# Designing an antibody Fv against a viral phosphohydrolase

The target is a phosphohydrolase, or possibly one domain of it, from an unclassified Caudoviricetes virus.

Target sequence: MQRDFIETWSGVNLYMPDPDPESILIEDIAHALSKVCRFAGHVDRFYSVAEHSIHVSYAVPPEHALQALLHDATEAYLCDIPTPFKRMIPAYAELEDNLWAVIAEKYGVPFKLHETVKLADRMLLLSERDALKEHSKRQWPAEYENHRRWEGFYEMNLTQEQTARVFLLRFAKLASGE

Starting antibody Fv: VH: EVQLVESGGGLIQPGGSLRLSCVVSGFNLSRATMSWIRQAPGKGLEWVSVIVDPIFILYADSVKGRFTISRDSSQNTLYLQMNSLRAEDTAVYYCARRYRRKFAWGQGTLVTVSS VL: DIQMTQSPSPLSASVGDRVTITCQASQDIEDALNWYQQKPGKAPKLLIHDASKLEAGVPSRFSGSGSGTDFTFTISSLQPEDIATYYCQQPLDQRITFGGGTKVEIK

Computed backbone of the complex, before any changes:
């Protein structure tokens, strides 16, 4: 792949396809994820990847919580592309994997997502859809009614800036091992 | 090109305080993952602390609450503030920069805690 | 924390001998293992990273192998300049840990 970059919020150039771990800053991740919308914006109100990530970190055992918080951190740089469309673009999946490998190593989490993180992510998806897509709920396949939701989900009703702050506080607590 | 130079070691009595410095060059300290690693005389290597970014800081259990890692990027200097020193803190203290899985090491500074 | 158990400690061998040092991790660390050489009064020198990859300028008599929990470091023909203490290190997480070291001496 040809080398190129994006300028991050802190003013650092992040180059792809081989990102420099020293160009990745948790404050940039929190800032950007709080402004990246879930569901490509096809929801009743704004809901960020940062808020989603905070919830997933609470929906897993504590030993997997940091990986859960960071599991969508690549979207701080690559945006949230719907999974069906991502499958049509193999080169994009490669960029995502390269970036995730660097983020995961920097923050000391496994590259391979633990099964509890995958499960929590799926359960959150359904809880979020229940809450945020009320206008289209009747059109969903009937089998979705039987899939597991996460009981701990609630909408935080924070500004984007407050959500970034909560993300950073959660990160600091998990990084310290408290 | 990467250089790390520790200083500030010396002889101190138990219960005393000492601040180690590590002056760096060849990389951006404010964005680097920086560690302190120590080695007691005749013993093995022991990790002490790491600062990954301003809010991701870890300490070994043996030093938690007594030691504080910090950095001043305007001075290109990493610090280790050591308080309530004990005889078992006697060691050569190395400053190290992590880049991916590799470490670049300074030459170390000796701290001796003895009455 | 991931515990690293290194053996033997110490080790005596003759010039020209094959020297083998082992390192065992308390959990799966994939290939995240470094090997260092340390001479008295000096900082550790990285010889091998990612379990088996030689650093530039390191003589080919040094090699490493293994993955998961069991790792091996080998000097194919011990030279007088190889007298040192050798350490394994896992850099998988930010709480890095070291083996206890193997002091290699000439008989």
């Amino acid at each position: 792949m040809q080398r190129d970059f994006i300028e991050t919020w802190s003013g650092v150039n992040l180059y792809m396809p081989d990102p420099d771990p020293e160009s990745i800053l948790i404050e940039d991740i929190a800032h950007a994820l709080s402004k990246v919308c879930r569901f490509a914006g096809h929801v009743d109100r704004f809901y960020s990847v940062a808020e989603h990530s905070i919830h997933v970190s609470y929906a897993v055992p504590p030993e997997h919580a940091l990986q859960a918080l960071l599991h969508d951190a690549t979207e701080a740089y690559l945006c949230d592309i719907p999974t069906p469309f991502k499958r049509m673009i193999p080169a994009y999946a490669e960029l995502e994997d390269n970036l995730w490998a660097v983020i995961a190593e920097k923050y000391g989490v496994p590259f391979k997502l633990h099964e509890t993180v995958k499960l929590a992510d799926r359960m959150l998806l359904l809880s979020e859809r229940d809450a945020l897509k009320e206008h289209s709920k009747r059109q969903w396949p009937a089998e979705y009614e039987n899939h597991r939701r996460w009981e701990g989900f609630y909408e935080m009703n924070l500004t984007q800036e407050q959500t970034a702050r909560v993300f950073l506080l959660r990160f600091a607590k998990l990084a310290s091992g408290e | 090109e990467v250089q790390l130079v520790e200083s500030g070691g010396g002889l101190i009595q138990p219960g005393g305080s000492l601040r180690l410095s590590c002056v760096v060059s060849g990389f951006n300290l404010s964005r680097a993952t920086m560690s302190w690693i120590r080695q007691a005389p005749g013993k093995g290597l022991e990790w002490v602390s790491v600062i990954v970014d301003p809010i991701f800081i870890l300490y070994a259990d043996s030093v938690k609450g007594r030691f504080t890692i910090s950095r001043d990027s305007s001075q290109n200097t990493l610090y280790l503030q050591m308080n309530s020193l004990r005889a078992e803190d006697t060691a050569v203290y190395y400053c190290a920069r992590r880049y991916r899985r590799k470490f670049a090491w300074g030459q170390g500074t000796l701290v001796t805690v003895s009455s | 924390d991931i515990q690293m158990t290194q053996s033997p400690s110490p080790l005596s061998a003759s010039v020209g001998d094959r020297v083998t040092i082992t390192c065992q991790a308390s959990q799966d660390i994939e290939d995240a293992l470094n090997w260092y050489q340390q001479k008295p009064g000096k900082a550790p020198k990285l010889l091998i990273h990612d379990a088996s990859k030689l650093e530039a300028g390191v003589p080919s008599r040094f090699s490493g192998s293994g993955s998961g929990t069991d790792f091996t470091f080998t000097i194919s023909s011990l030279q007088p300049e190889d007298i040192a203490t050798y350490y394994c290190q896992q850099p998988l997480d930010q709480r890095i840990t070291f083996g206890g070291g193997t002091k290699v001496e000439i008989k």

The site spans helices and loops, with acidic residues (Asp18, Asp20, Glu22, Glu105) alongside a largely hydrophobic patch (Ile26, Tyr107, Leu168, Phe171). Numbering is sequential along each chain, and binder residues are marked VH or VL. All structures and binding effects here are computed estimates, untested by experiment. Each design is built from and compared with the reference, the best design so far.

## VH arginine 100 to glycine

VH Arg100, in CDR-H3, forms a salt bridge with target Asp18, hydrogen-bonds to the Pro19 backbone and rests against Pro21. Should you expect glycine to leave binding intact, or change it?

Predicted binding changes greatly for the worse, and no reliable bound structure emerges. Glycine removes the whole side chain and may also loosen the loop.

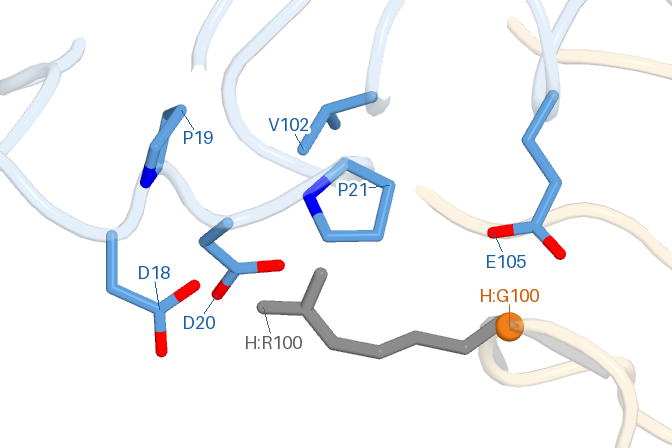
VH arginine 100 to glycine, overlaid on the reference pose, with the old side chain gray, the replacement orange and target residues including Asp18, Pro19 and Pro21 blue. Dashes in these pictures mark polar contacts in a single prediction; the description keeps to bonds found in a majority of the models.

## VH arginine 100 to tyrosine

Is there any binding penalty from trading the same arginine, and its bridge to target Asp18, for tyrosine?

None is predicted, and no bonus either, so the reference stays. However, the Fv binds differently, with tyrosine against target Arg45 and Glu155. The tie therefore does not show that tyrosine can do arginine's job.

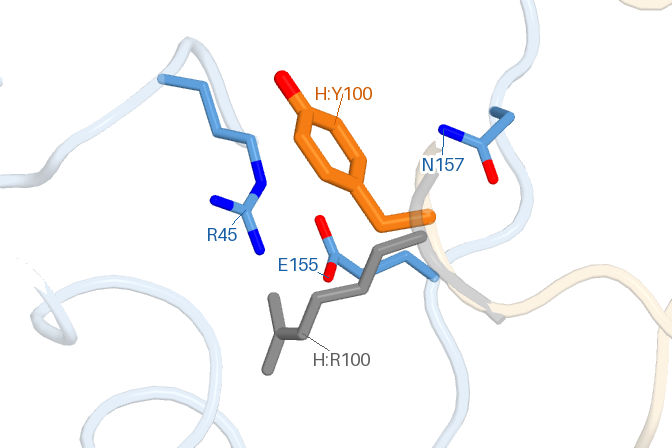
VH arginine 100 to tyrosine near target Arg45, Glu155 and Asn157, with the reference overlaid on the new pose.

## VH alanine 32 to serine, aspartate 53 to proline and arginine 100 to serine

VH Ala32 grazes target Glu22, VH Asp53 contacts Ile26 and hydrogen-bonds to Tyr107, and VH Arg100 pairs with Asp18. Are these replacements tolerated without loss of affinity?

No, predicted affinity falls sharply, and the model cannot place the Fv reliably. Losing the hydrogen bond or the salt bridge could matter, but no single replacement can be blamed.

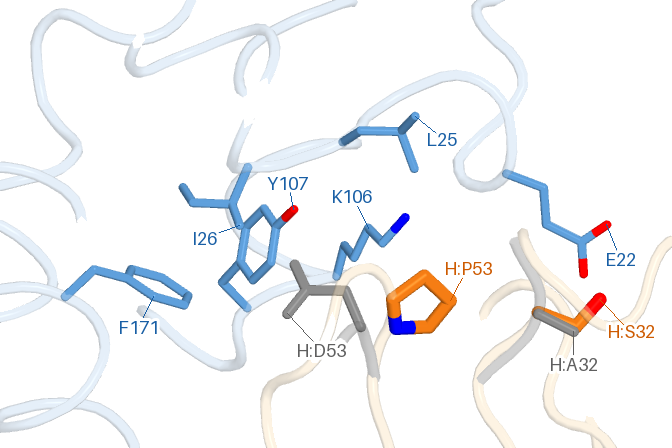
VH aspartate 53 to proline and alanine 32 to serine, overlaid on the reference pose near target Glu22, Ile26 and Tyr107.

## VH arginine 31 to tyrosine

VH Arg31, in CDR-H1, contacts target Val12 and Glu22 and hydrogen-bonds to Ser23 and the Glu22 backbone. Which tag fits the tyrosine design: better, worse or tie?

Worse, by a wide predicted margin, with no dependable pose. A rigid ring may fit poorly where the flexible arginine lay.

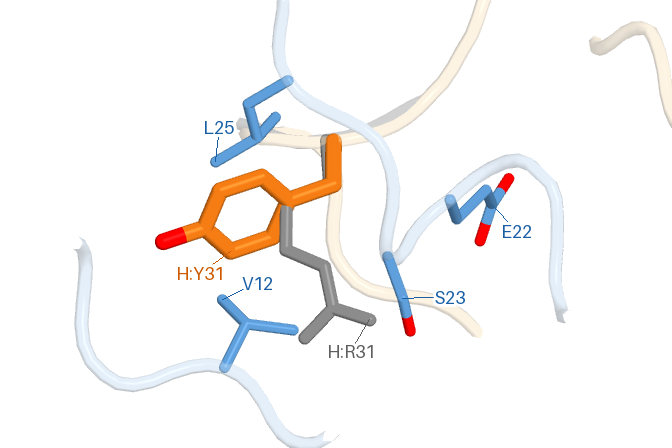
VH arginine 31 to tyrosine, overlaid on the reference pose near target Val12, Glu22 and Ser23.

## VH arginine 98 to alanine

VH Arg98, in CDR-H3, only brushes target Glu22 and Glu105. Could alanine cost the binder some of its grip?

Yes, the modeled grip loosens greatly. The pose changes, and alanine makes no lasting target contact. Arginine's charge may help attract this acidic surface even without close contact.

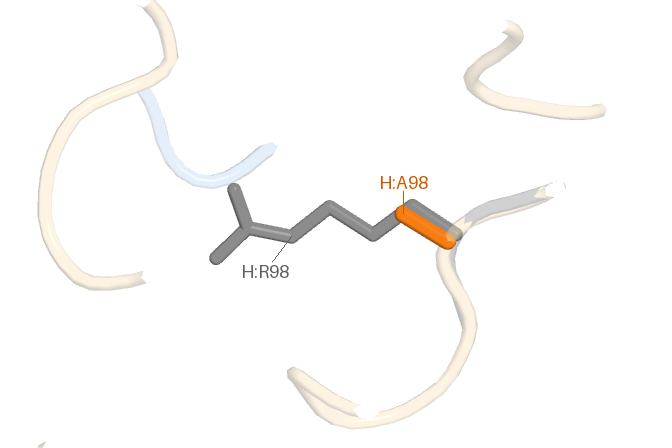
VH arginine 98 to alanine, with the reference overlaid on the new pose and no target residue close enough to draw.

## VH arginine 101 to lysine

VH Arg101 lies against target Glu105 and forms a salt bridge with it. Should you expect lysine to preserve binding, or change it?

Predicted binding stays about the same, and the reference is unchanged. Lysine still touches Glu105, without the bridge, so nearby positive charge may be enough.

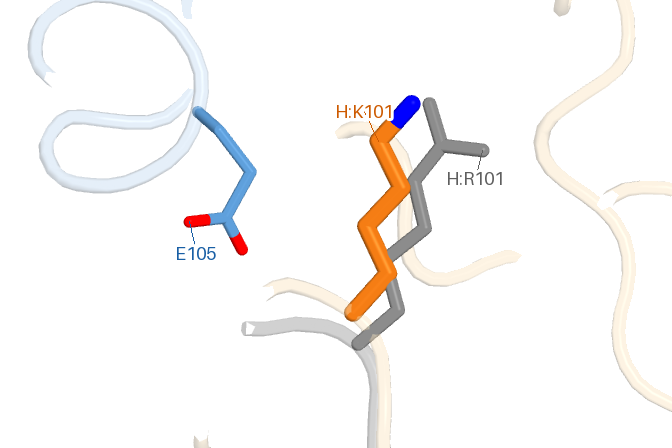
VH arginine 101 to lysine beside target Glu105.

## VH alanine 32 to histidine

VH Ala32, in CDR-H1, makes only slight contact with target Glu22. Does histidine bring a binding penalty?

Yes, a large one is predicted, and no convincing complex forms in the model. The ring may crowd the interface or distort the loop.

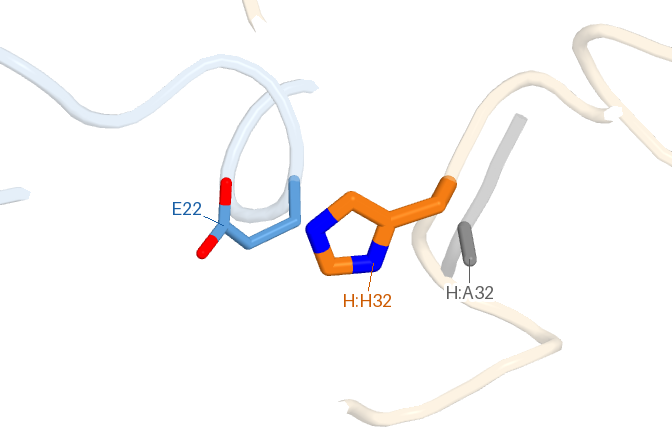
VH alanine 32 to histidine near target Glu22.

## VH valine 52 to aspartate

VH Val52, in CDR-H2, nestles against target Lys106 and Tyr107. Is aspartate tolerated without loss of affinity?

No, predicted affinity drops. Aspartate gains a salt bridge to Lys106, and VL Glu30 picks up contacts with target Pro110, Phe111 and Lys112. Those gains apparently cannot repay the lost nonpolar packing and the cost of partly burying a charge.

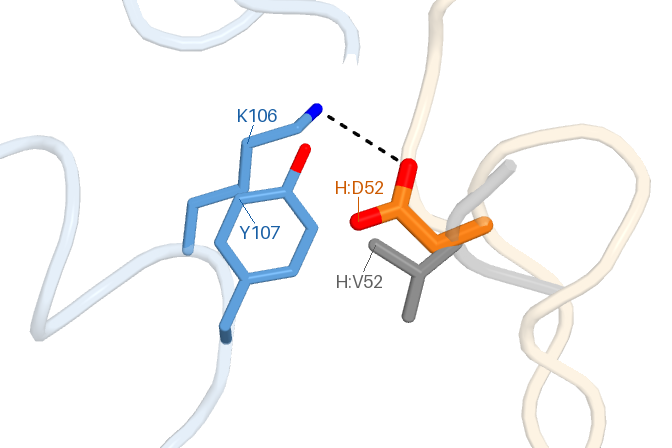
VH valine 52 to aspartate beside target Lys106 and Tyr107.

## VL glutamine 94 to tyrosine

VL Gln94, in CDR-L3, hydrogen-bonds to the backbone of target Lys106. Is the tyrosine design better, worse or tied?

It is predicted to be much worse. Tyrosine leans on Lys106 and Tyr107 but loses the hydrogen bond, suggesting that a well-placed amide is worth more here than bulk.

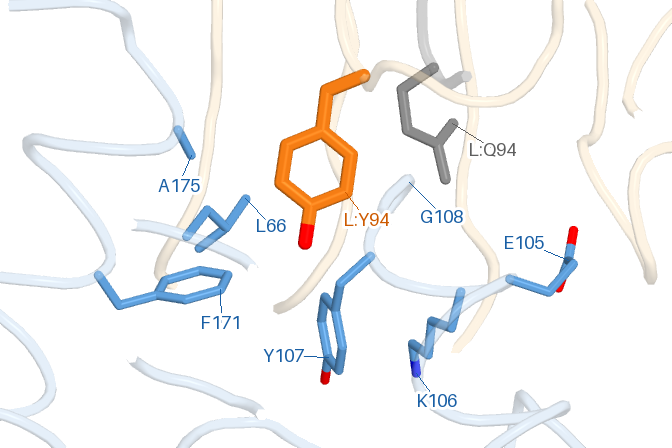
VL glutamine 94 to tyrosine near target Lys106, Tyr107 and their neighbors.

## VH alanine 32 to tyrosine

Could tyrosine in place of VH Ala32, at the edge of target Glu22, cost the binder some grip?

Yes, the predicted grip is far weaker, with no trustworthy pose. As with histidine, there is probably too little room for a ring.

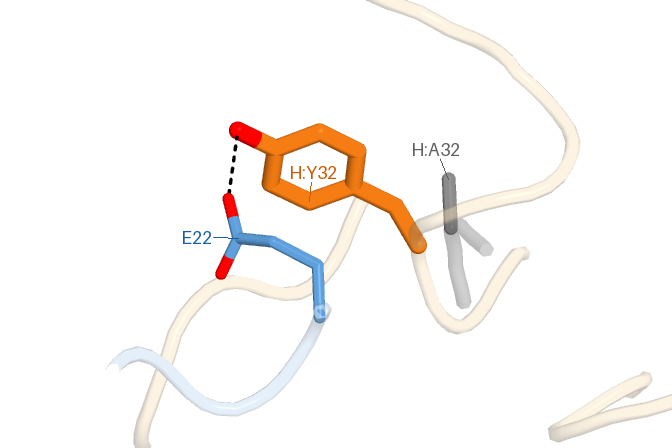
VH alanine 32 to tyrosine near target Glu22.

## VL aspartate 93 to serine

VL Asp93, in CDR-L3, just reaches target Gly108. Should you expect serine to leave binding intact, or change it?

Predicted binding changes for the better, and this design becomes the reference. Serine touches Gly108 just as lightly, so contacts do not explain the gain. Removing a negative charge near an acidic surface may help.

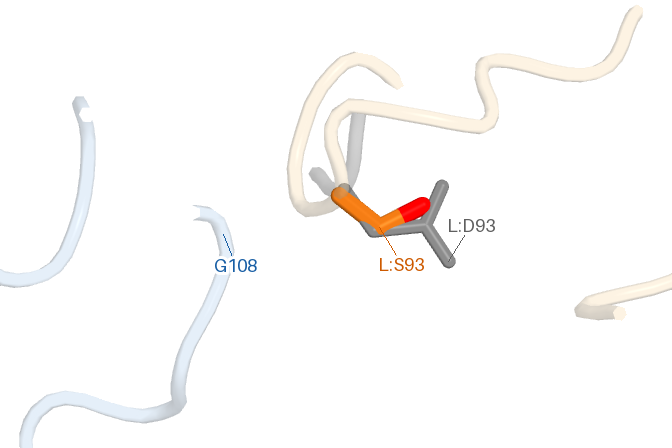
VL aspartate 93 to serine near target Gly108.

## VL isoleucine 96 to valine

VL Ile96, also in CDR-L3, has no consistent contact with the target. Any binding penalty from shortening it to valine?

None; the model predicts a bonus, making this the new reference. Valine also stays clear of the target, but VH Arg98 gains a hydrogen bond to the Glu105 backbone. The smaller side chain may let CDR-H3 settle differently.

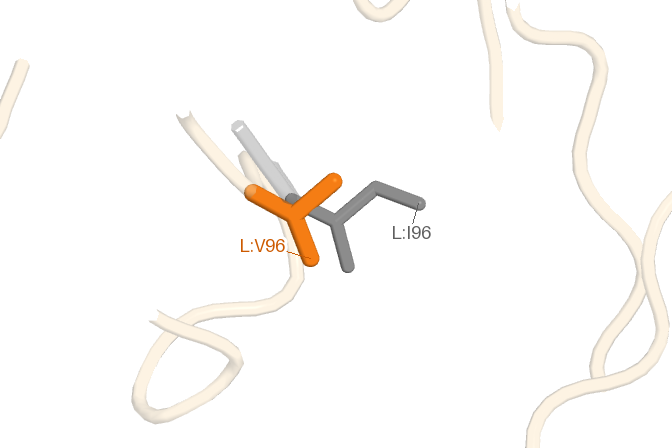
VL isoleucine 96 to valine, with no target residue close enough to draw.

## VH leucine 58 to phenylalanine, arginine 98 to leucine and arginine 100 to serine

VH Leu58 rests on target Ser176. VH Arg98 now has both a salt bridge and a backbone hydrogen bond with Glu105, while VH Arg100 engages Asp18, Pro19 and Pro21. Are these replacements tolerated without loss of affinity?

No, predicted affinity falls steeply, and the pose becomes uncertain. Removing two positive charges is a plausible cause, though the three effects cannot be separated.

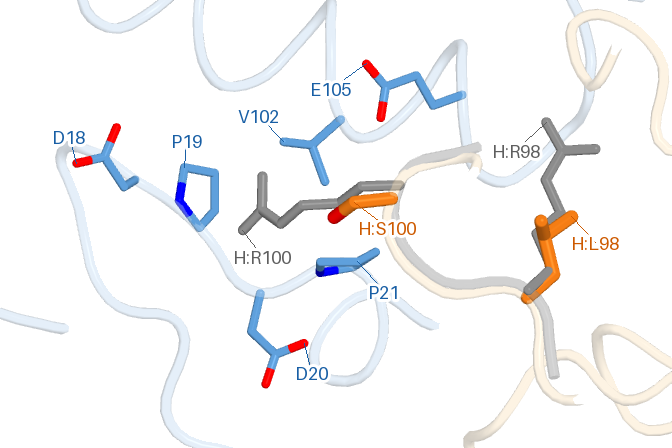
VH arginine 100 to serine and arginine 98 to leucine near target Asp18, Pro21 and Glu105.

## VH arginine 31 to threonine, proline 54 to lysine and isoleucine 55 to tyrosine

In the current reference, VH Arg31 contacts target Glu22 and bonds to its backbone. VH Pro54 makes no regular target contact, and VH Ile55 sits against Ile26 and Phe171. Which tag fits this design: better, worse or tie?

Better, by prediction, and all three replacements enter the reference. VH Thr31 keeps the Glu22 contacts, VH Lys54 grazes Glu27, and VH Tyr55 covers Ile26, Glu27, Leu168, Phe171 and Ala172.

CDR-H3 contacts shift too. VH Arg100 and Arg101 gain salt bridges to Glu105 as VH Arg98 loses its own, and VH Arg100 reaches Val102 but releases the Pro19 backbone. Broader packing by tyrosine may contribute, but no replacement earns the credit alone.

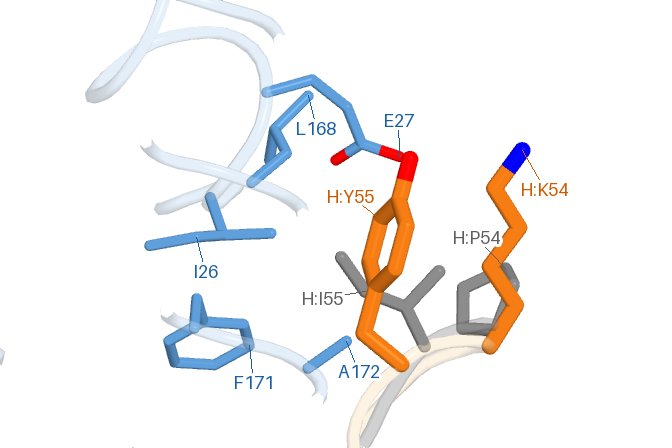
VH isoleucine 55 to tyrosine and proline 54 to lysine near target Ile26, Glu27, Leu168, Phe171 and Ala172.

## VH phenylalanine 56 to tryptophan

VH Phe56, in CDR-H2, fits against target Tyr107, Phe171 and Ala175. Could tryptophan cost the binder some grip?

Yes, the modeled grip weakens greatly. Tryptophan keeps those contacts and adds a hydrogen bond to the Ala175 backbone, but VH Tyr55 loses Ala172 and VH Arg100 loses its bridge to Asp18. The larger ring may nudge the Fv out of position.

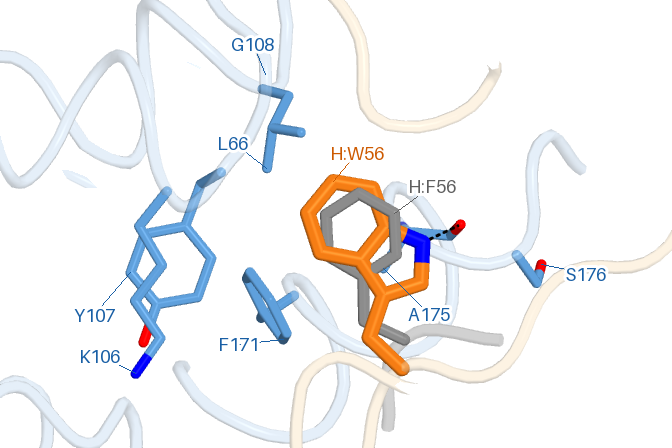
VH phenylalanine 56 to tryptophan near target Tyr107, Phe171 and Ala175.

## VH phenylalanine 27 to isoleucine

VH Phe27, in CDR-H1, skims target Glu22. Should you expect isoleucine to preserve binding, or change it?

Predicted binding is about the same, so the reference stands. Isoleucine makes no persistent target contact, and the bridge from VH Arg100 to Asp18 disappears, suggesting that this bridge is not essential on its own.

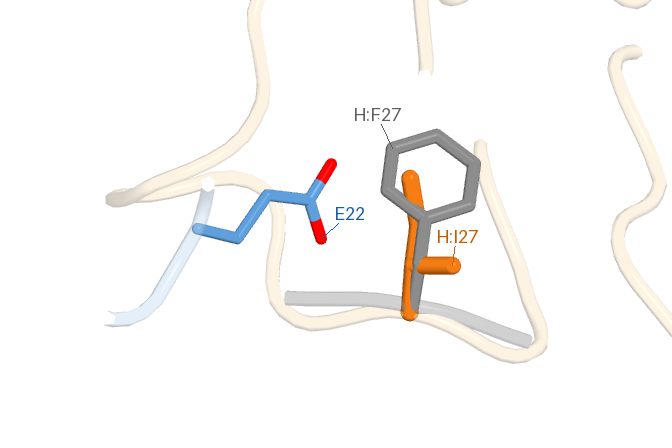
VH phenylalanine 27 to isoleucine near target Glu22.

## The resulting design

The best design carries VH Thr31, Lys54 and Tyr55 with VL Ser93 and Val96. It is predicted to bind far better than the starting Fv, with a confidently modeled interface.

Final sequence: VH: EVQLVESGGGLIQPGGSLRLSCVVSGFNLSTATMSWIRQAPGKGLEWVSVIVDKYFILYADSVKGRFTISRDSSQNTLYLQMNSLRAEDTAVYYCARRYRRKFAWGQGTLVTVSS VL: DIQMTQSPSPLSASVGDRVTITCQASQDIEDALNWYQQKPGKAPKLLIHDASKLEAGVPSRFSGSGSGTDFTFTISSLQPEDIATYYCQQPLSQRVTFGGGTKVEIK

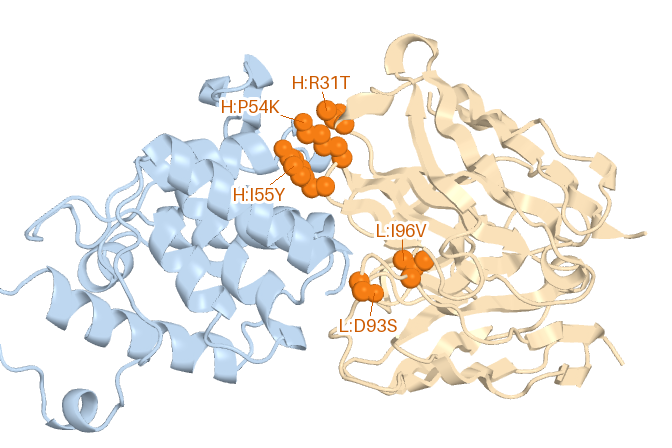
The final complex, with the target pale blue, the binder pale orange and side chains that differ from the start as orange spheres.

## What this target wants

The predictions favor a positively charged CDR-H3. VH Arg97 pairs with target Glu22, VH Arg98 bonds to the Glu105 backbone, VH Arg100 bridges to Asp18 and Glu105, and VH 101 accepts arginine or lysine beside Glu105. Among them, VH Tyr99 lies across Asp20, Pro21 and Glu22.

On the hydrophobic patch, the models favor close-fitting nonpolar and aromatic side chains: VH Val52 at Lys106 and Tyr107, and VH Tyr55 and Phe56 around Phe171. VH Thr31, VL Gln94 and VL Glu30 add hydrogen bonds to the target backbone. Neutral serine at VL 93 and the smaller valine at VL 96 are also preferred.

The predictions argue against stripping CDR-H3 of its arginines, placing aspartate at VH 52, enlarging VH Phe56 to tryptophan, or adding rings at VH 31, VH 32 or VL 94. An extra hydrogen bond or salt bridge need not improve predicted binding if the surrounding fit suffers.